User: What is the target?

Reply: It is YabP, a sporulation protein from a Bacillota bacterium, and the binder is a nanobody.

User: These are the sequences.

Target: MKGVLLLDDKKVAGNKHEVVLLNRERLTVDGIINVESFDEHEAILETEAGVLEIRGRQLHVKELNVDVGSLIIEGFIQSLEYTAEPGSKRKGLFGRLLK

Starting nanobody: QVQLQESGGGLVQAGGSLRLSCAASGSIISGYNMGWYRQAPGKQRELVAHSNSNGVTIYADSVKGRFTISRDNAKNTVYLQMNSLKPEDTAVYYCNANGFRLGRPNAAYWGQGTQVTVSS

Predicted starting complex, target first:
Amino acid sequence: MKGVLLLDDKKVAGNKHEVVLLNRERLTVDGIINVESFDEHEAILETEAGVLEIRGRQLHVKELNVDVGSLIIEGFIQSLEYTAEPGSKRKGLFGRLLK
Amino acid sequence: QVQLQESGGGLVQAGGSLRLSCAASGSIISGYNMGWYRQAPGKQRELVAHSNSNGVTIYADSVKGRFTISRDNAKNTVYLQMNSLKPEDTAVYYCNANGFRLGRPNAAYWGQGTQVTVSS
Repeated sequence: MKGVLLLDDKKVAGNKHEVVLLNRERLTVDGIINVESFDEHEAILETEAGVLEIRGRQLHVKELNVDVGSLIIEGFIQSLEYTAEPGSKRKGLFGRLLK
Repeated sequence: QVQLQESGGGLVQAGGSLRLSCAASGSIISGYNMGWYRQAPGKQRELVAHSNSNGVTIYADSVKGRFTISRDNAKNTVYLQMNSLKPEDTAVYYCNANGFRLGRPNAAYWGQGTQVTVSS
């Protein structure tokens, strides 16, 4: 009976984060809080599930939907890595990346 | 609550320039991600330019190198400088402010739009 939902922060909607990678050429990401940086080789996204670092070549934004917090990136995707937990900032790495 | 008002649209010849303005009230834009979107008749609204609160900018491929988004925090205003305009840039241009993550009380705010028409 009480097995319906077990959630850490008791939120039902708006905490979802999905990543869909098609042929390593098209990446769809939702649950985006902020775009920390973006260029043709790297994207760093603050997401509901943590900070996501995407590396590749010829990366560009096909779509950014601010109403739902979703992003479509096209290019050649080499790696995806979560580099910080949800709610954390990459303070040390952020300082190095900006300097 | 943020209110947004676009201005600066109009009719311009291909190759020309326009500067759009988006005046914000009700909150300070420095804490918001700001952007410009456009919608042509019969098409879906599409990204033109995005400026997040930390200064990262993103442009649609179709406008990269021709359009520049900028902010003037003292005037609480966001701009879109549009150079080398083409007939396919014809659309209603909307300003957008988004403050926070999904599932939080801050929602996306949209202006009412300004028409840009580029004649050949």

Where is the site?

Reply: With each chain numbered sequentially, not by an antibody scheme, the nanobody's CDR2 lies along target residues Val35 to Phe38. Its framework meets the target's His60, Leu64 and Val66, while CDR3 reaches Ile33 and Glu48. All structures and binding changes here come from computation, not measurement.

User: Take the nanobody mutant with asparagine 33 to isoleucine, asparagine 52 to valine and valine 56 to alanine. Is it predicted to bind better than, worse than or the same as its parent, the best design so far?

Reply: Worse, with no reliable pose. The parent's Asn33 and Asn52 hydrogen-bond to the target's Asn34 and Val35 backbone, which hydrocarbon side chains cannot do. Alanine also has less to offer target Ser37 than valine. Any of these could matter.

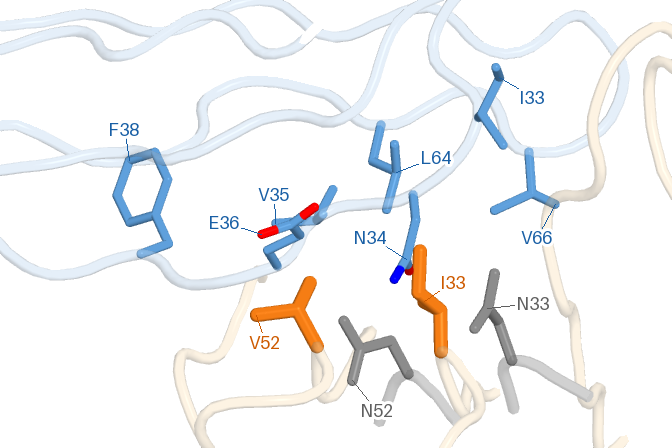
Asparagine 33 to isoleucine and asparagine 52 to valine near target Asn34 and Val35, with old side chains gray, new ones orange and target residues blue. Throughout, dashed lines are the polar contacts of just the one model drawn; the text goes by what most predictions agree on, which may be fewer bonds.

User: Characterise the predicted outcome of serine 53 to alanine, leucine 102 to arginine and alanine 108 to serine.

Reply: Improved binding, so this becomes the parent. Leu102 only grazed the target, but in a shifted pose Arg102 lies against its Ile33 and Pro86, forms a salt bridge with Glu46 and hydrogen-bonds to the Thr47 backbone. Arginine's long stem and charged tip plausibly suit this partly greasy, partly acidic patch. Ser108's hydroxyl adds a bond to target Asp67, while position 53 makes no steady contact.

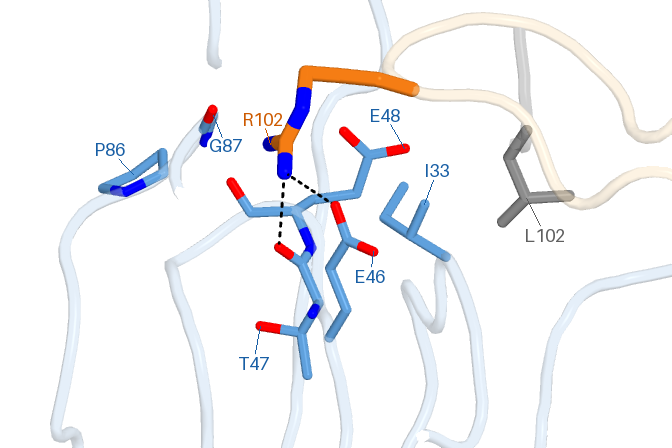
Leucine 102 to arginine near target Ile33, Glu46 and Pro86, with the old binder overlaid on the new pose.

User: With asparagine 96 to tyrosine and asparagine 106 to valine, is less affinity expected?

Reply: Yes, less. Tyr96 gains packing on target Val66, but Val106 loses the hydrogen bond Asn106 made to that residue's backbone. The pose moves, and binder Tyr37, Arg102 and Gly103 each lose a contact.

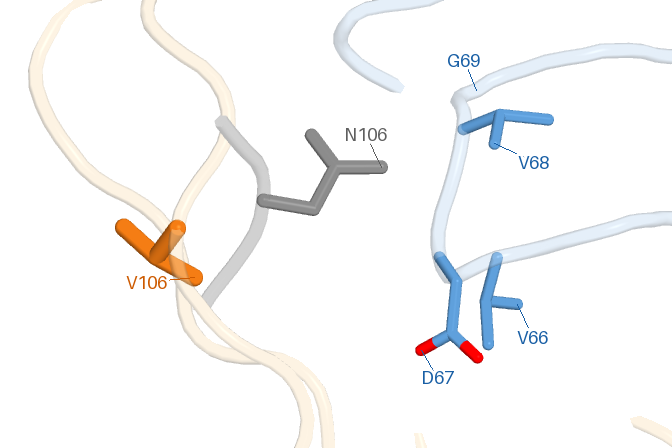
Asparagine 106 to valine near target Val66 and Asp67.

User: Do arginine 101 to valine and serine 108 to tyrosine make the modelled association less stable?

Reply: Yes, and the mutant has no dependable placement. Arg101 only brushes the target in the parent, whereas Ser108 bonds to its Asp67. A bulky ring may not fit where that small hydroxyl sits.

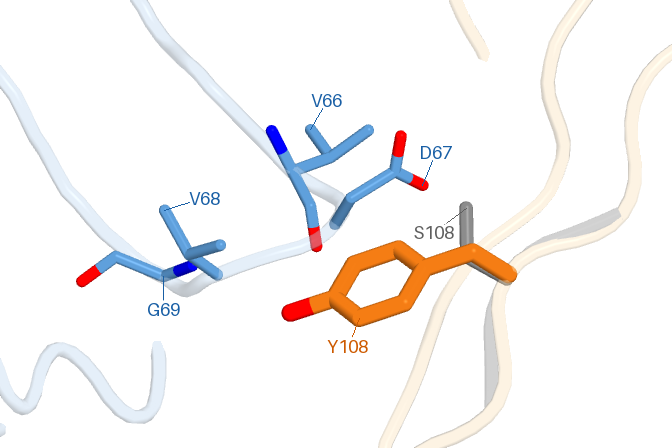
Serine 108 to tyrosine near target Val66 and Asp67, overlaid on the parent's pose.

User: Is asparagine 33 to tyrosine with serine 108 to aspartate predicted to be better, worse or the same?

Reply: Far worse, without a trustworthy pose. The substitutions replace side chains that hydrogen-bond to the target's Asn34 and Asp67, and the new aspartate would probably face Asp67's like charge.

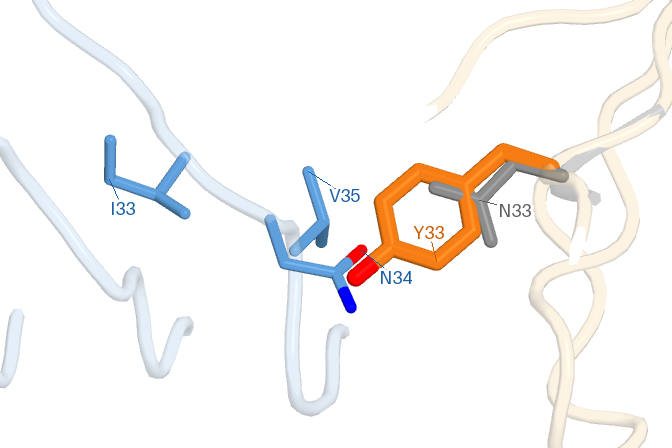
Asparagine 33 to tyrosine near target Asn34, overlaid on the parent's pose.

User: What is the computed outcome of histidine 50 to leucine, asparagine 54 to arginine and arginine 101 to glycine?

Reply: Greatly impaired binding, with the pose unresolved. The parent's His50 rests on target Leu64, while the other two residues make only glancing contact. Leucine might fit poorly or glycine might loosen CDR3, but the contacts cannot tell us.

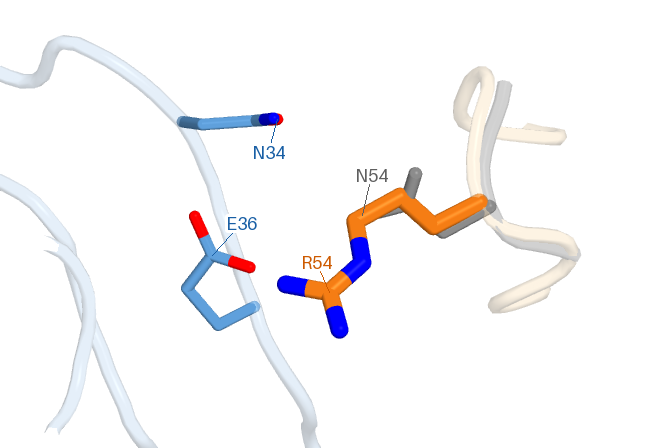
Asparagine 54 to arginine near target Asn34 and Glu36, overlaid on the parent's pose.

User: Does asparagine 33 to glycine with arginine 102 to lysine retain less predicted affinity?

Reply: Yes, and its position on the target is uncertain. Glycine removes the side chain that bonds to target Asn34. Lysine keeps the charge but lacks arginine's broad tip, so it may not engage the target's Glu46 and Thr47 together.

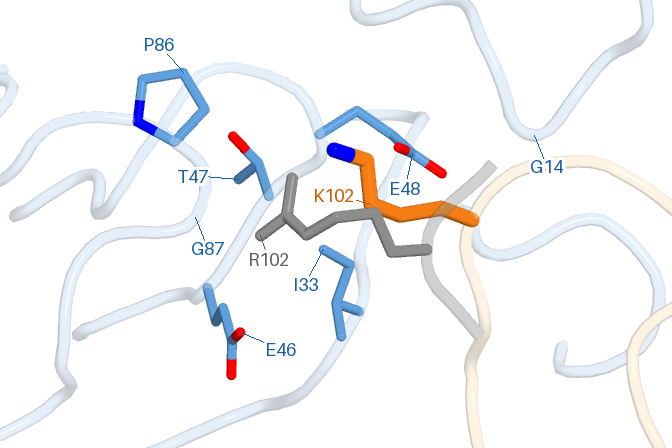
Arginine 102 to lysine near target Ile33, Glu46 and Thr47.

User: Would isoleucine 28 to serine and glycine 99 to arginine be expected to destabilise the association?

Reply: No, it becomes far more stable in the prediction, making this the parent. Neither position touches the target steadily, before or after. Binder Phe100 gains packing on target Gly69, and binder Asn33 loses its bond to Asn34. Replacing a flexible glycine may help shape CDR3, but the contacts do not explain so large a gain.

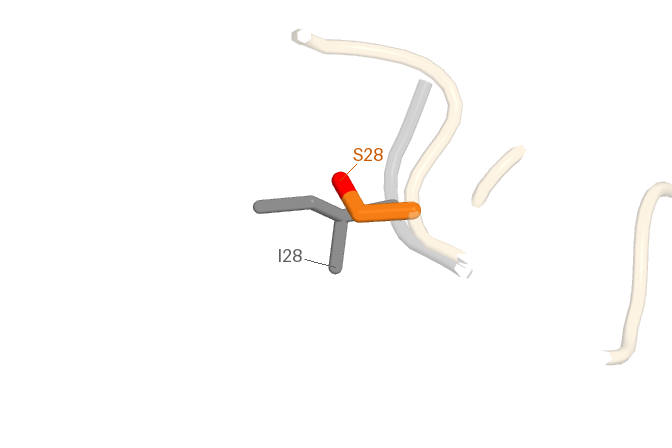
Isoleucine 28 to serine, with no target residue close enough to draw.

User: Better, worse or the same in the prediction: asparagine 96 to aspartate with phenylalanine 100 to threonine?

Reply: Worse. Phe100's ring spans a hydrophobic patch formed by the target's Ile32, Ile33, Val66 and Gly69, and the smaller threonine reaches only Ile33. Position 96 just skims Val66 either way, so the lost packing is the likelier cause.

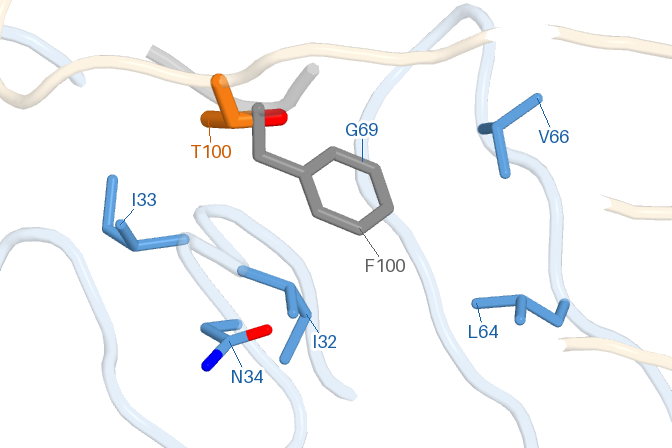
Phenylalanine 100 to threonine near target Ile32, Ile33, Val66 and Gly69.

User: Characterise the modelled binding with asparagine 52 to histidine, phenylalanine 100 to isoleucine and serine 108 to tyrosine.

Reply: Severely impaired, and no convincing pose emerges. Three well-connected residues change together: Asn52 bonds to the target's Asn34 and Val35, Phe100 covers the hydrophobic patch, and Ser108 bonds to Asp67. Their effects cannot be separated.

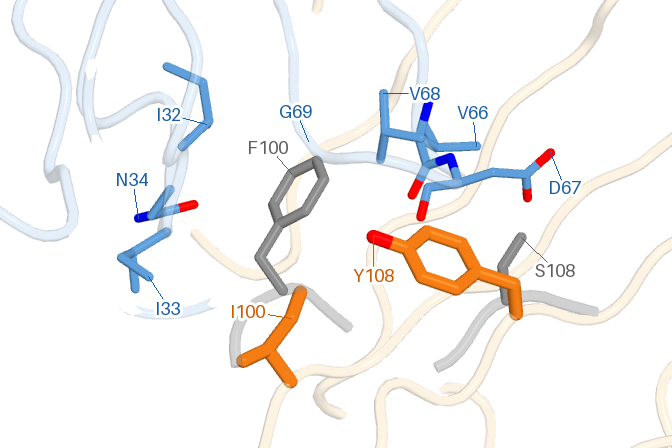
Phenylalanine 100 to isoleucine and serine 108 to tyrosine near target Ile33, Val66 and Asp67, overlaid on the parent's pose.

User: Is less affinity predicted for arginine 104 to lysine with serine 108 to aspartate?

Reply: Yes, much less. Position 104 gives up only a faint touch on target Gly14. Asp108, however, puts a negative charge beside target Asp67, where serine made a hydrogen bond. Repulsion is a likely reason, and fits the earlier Asp108 mutant.

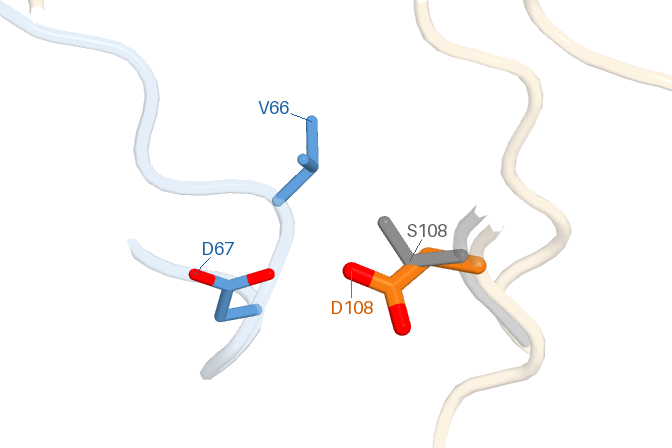
Serine 108 to aspartate near target Val66 and Asp67.

User: Do asparagine 96 to leucine and glycine 103 to leucine make the computed association less stable?

Reply: Yes, much less stable. Leu96 gains packing on target Val66, and Leu103 meets Asn15 while keeping glycine's backbone bond to Glu48. But binder Tyr37 leaves Val66, and Arg102 loses its hydrogen bonds to the target's Thr47 and Glu48 backbone, which may outweigh the gains.

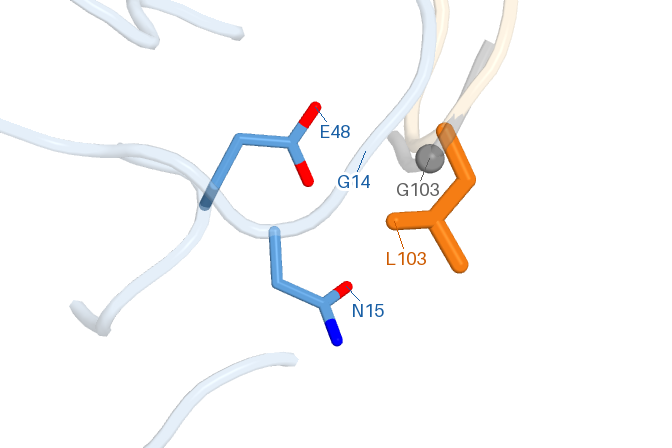
Glycine 103 to leucine near target Asn15 and Glu48.

User: How is asparagine 96 to valine with glycine 103 to tyrosine predicted to compare with the parent?

Reply: Better, and it becomes the parent. Val96 packs against target Val66, which asparagine only skimmed, and Tyr103 adds contact with Asn15 while keeping the Glu48 bond. Binder Tyr37 again leaves Val66, but Asn98, Arg101 and Asn106 gain hydrogen bonds to the target's Val66, Lys11 and Asp67, respectively. The leucines touched the same residues, so the difference may lie in how these shapes seat the rest of CDR3.

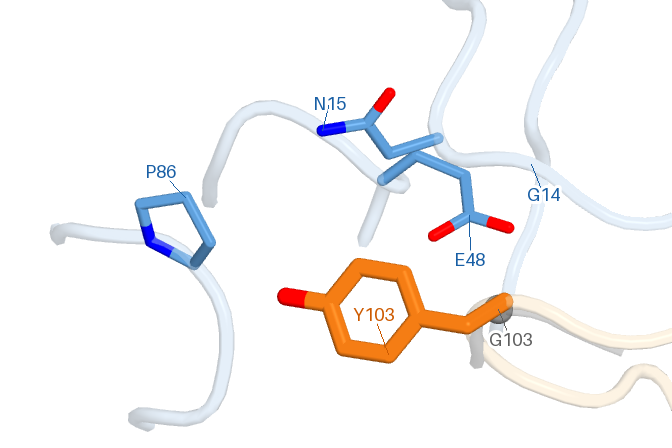
Glycine 103 to tyrosine near target Asn15 and Glu48.

User: Describe the expected outcome of asparagine 98 to tyrosine and phenylalanine 100 to leucine.

Reply: Strongly impaired binding. Tyr98 still touches target Val66 but loses asparagine's bond to its backbone, and Leu100 keeps the hydrophobic patch except for Val66. Binder Val96, Ser108 and Trp110 also lose contacts with that valine, and Tyr37's return apparently cannot compensate.

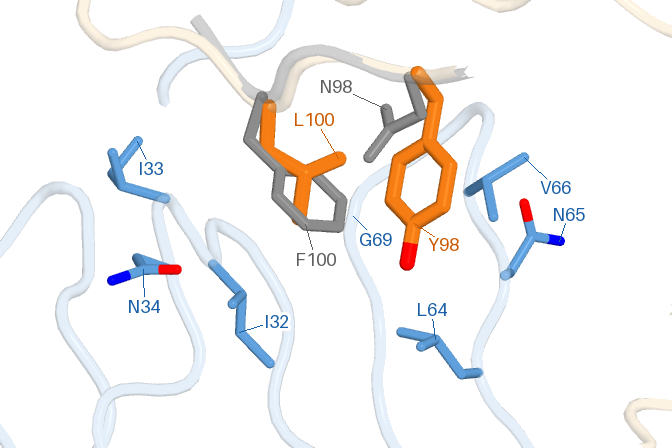
Phenylalanine 100 to leucine and asparagine 98 to tyrosine near target Ile32, Ile33 and Val66.

User: Does phenylalanine 100 to leucine with asparagine 106 to glutamine retain less modelled affinity?

Reply: Yes, far less. Leu100 leaves the hydrophobic patch for target Asn34. Gln106, though just one carbon longer, loses asparagine's bonds to the target's Lys11 and Asp67 backbone. Binder Arg101 and Pro105 also let go of Lys11 and Val12, suggesting a displaced loop.

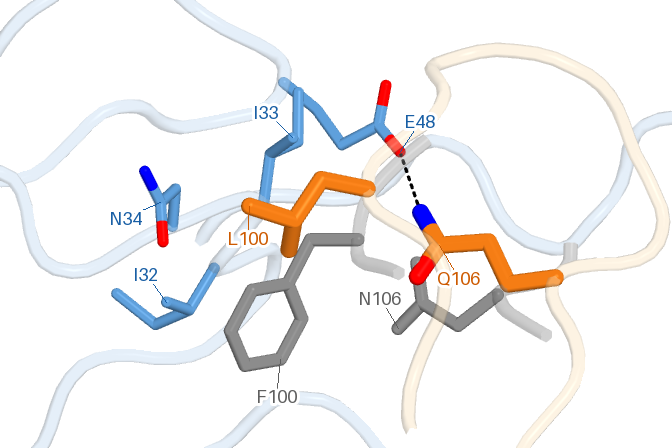
Phenylalanine 100 to leucine and asparagine 106 to glutamine near target Ile32, Ile33 and Asn34, with the old binder overlaid on the new pose.

User: Is the predicted association less stable with phenylalanine 100 to valine, asparagine 106 to tyrosine and serine 108 to valine?

Reply: Yes, less stable. The pose changes, and Val100 touches only the target's Ile33 and Asn34. Tyr106 trades the Lys11 and Asp67 bonds for one to the Val66 backbone. Val108 leans on Val66 but has no hydroxyl to keep serine's hydrogen bonds.

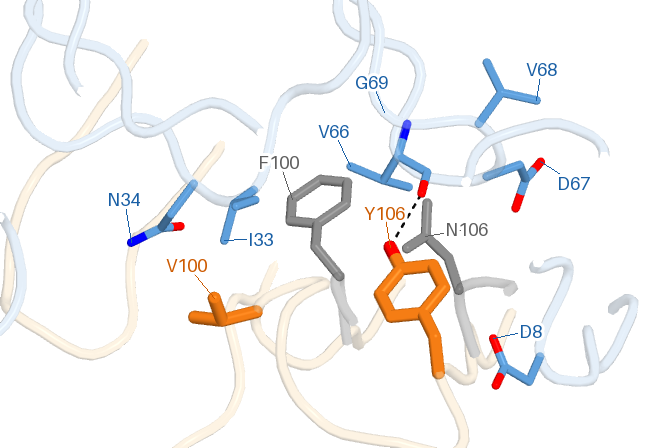
Phenylalanine 100 to valine and asparagine 106 to tyrosine near target Ile33, Asn34 and Val66.

User: Is the mutant with valine 56 to isoleucine, tyrosine 103 to isoleucine and asparagine 106 to aspartate computed to be better, worse or the same?

Reply: Far worse. In an altered pose, Ile56 adds contact with target Ser37, but Ile103 abandons Asn15 and Glu48 for the hydrophobic patch. Asp106 holds no steady contact, perhaps because it lacks the amide's hydrogen-bond donor. Binder Arg102 also loses its salt bridge to Glu46.

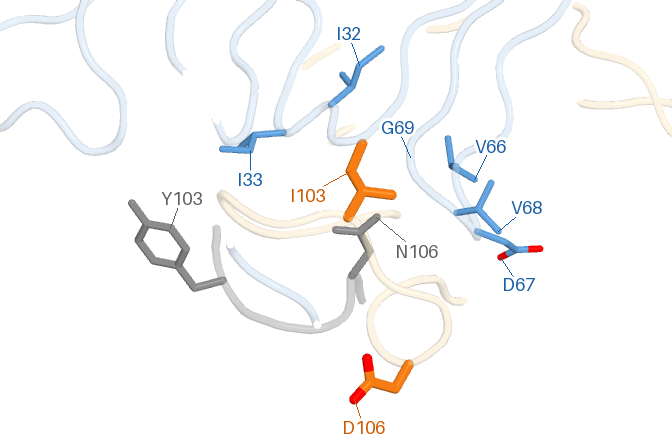
Tyrosine 103 to isoleucine and asparagine 106 to aspartate near target Ile32, Ile33 and Asp67, with the old binder overlaid on the new pose.

User: Characterise the predicted effect of phenylalanine 100 to tryptophan, tyrosine 103 to asparagine and proline 105 to asparagine.

Reply: Binding is about unchanged, so the parent stays. Trp100 covers the whole patch, extends to the target's Asn34 and Leu64, and hydrogen-bonds to the Val66 backbone. Binder Arg104 gains a salt bridge with target Asp30. However, the asparagines give up packing on the target's Asn15, Val12 and Ala13, and several CDR3 hydrogen bonds go. Gains and losses may cancel.

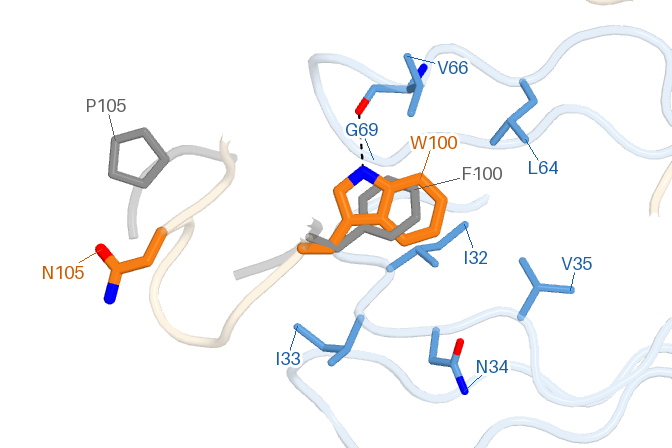
Phenylalanine 100 to tryptophan and proline 105 to asparagine, with target Ile32, Ile33, Leu64 and Val66.

User: Is less affinity expected with phenylalanine 100 to isoleucine and tyrosine 103 to tryptophan?

Reply: Yes, much less. Ile100 reaches only the target's Ile33 and Asn34, and Trp103 keeps neither of tyrosine's contacts, with Asn15 and Glu48. Binder Arg101 and Arg102 also lose hydrogen bonds, so the loop probably sits less well.

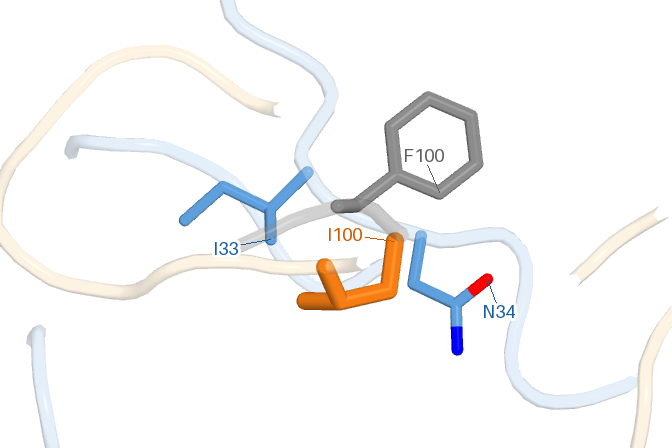
Phenylalanine 100 to isoleucine near target Ile33 and Asn34, with the old binder overlaid on the new pose.

User: Which design is best overall?

Reply: It is the parent carrying Ser28, Ala53, Val96, Arg99, Arg102, Tyr103 and Ser108, predicted to bind far better than the start, with a confidently modelled interface.

Final nanobody: QVQLQESGGGLVQAGGSLRLSCAASGSSISGYNMGWYRQAPGKQRELVAHSNANGVTIYADSVKGRFTISRDNAKNTVYLQMNSLKPEDTAVYYCVANRFRRYRPNASYWGQGTQVTVSS

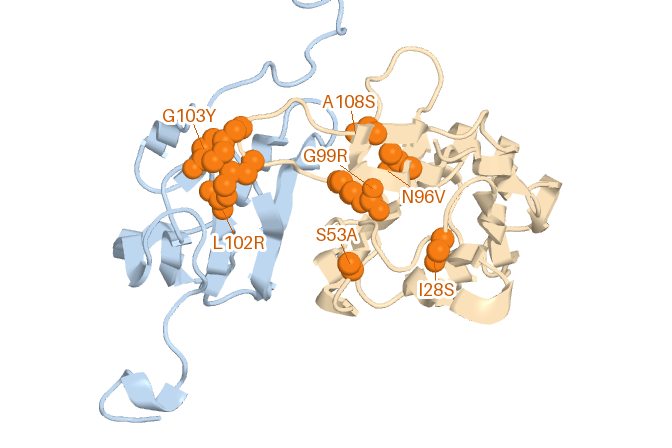
The final complex, with the target pale blue, the binder pale orange and side chains that differ from the start as orange spheres.

User: What does this target want from a binder?

Reply: The predictions favor an aromatic ring at binder position 100 over the target's Ile32, Ile33, Val66 and Gly69, and arginine at 102 for Glu46 and Thr47. They favor small polar residues, Asn98, Asn106 and Ser108, for hydrogen bonds around the target's Val66 and Asp67. Binder Val96 with Tyr103 is a favored pair, as is Ser28 with Arg99, despite that pair's lack of direct contact. Outside CDR3, binder Asn52 bonds to the target's Asn34 and Val35, while Tyr37, His50, Ile58 and Trp110 hold the surface around Phe38, Val61, Leu64 and Val66.

The predictions disfavor smaller, nonaromatic residues at 100, negative charge or bulk at 108, and replacing Asn106. Every mutant combines substitutions, so each preference for a single position remains an inference.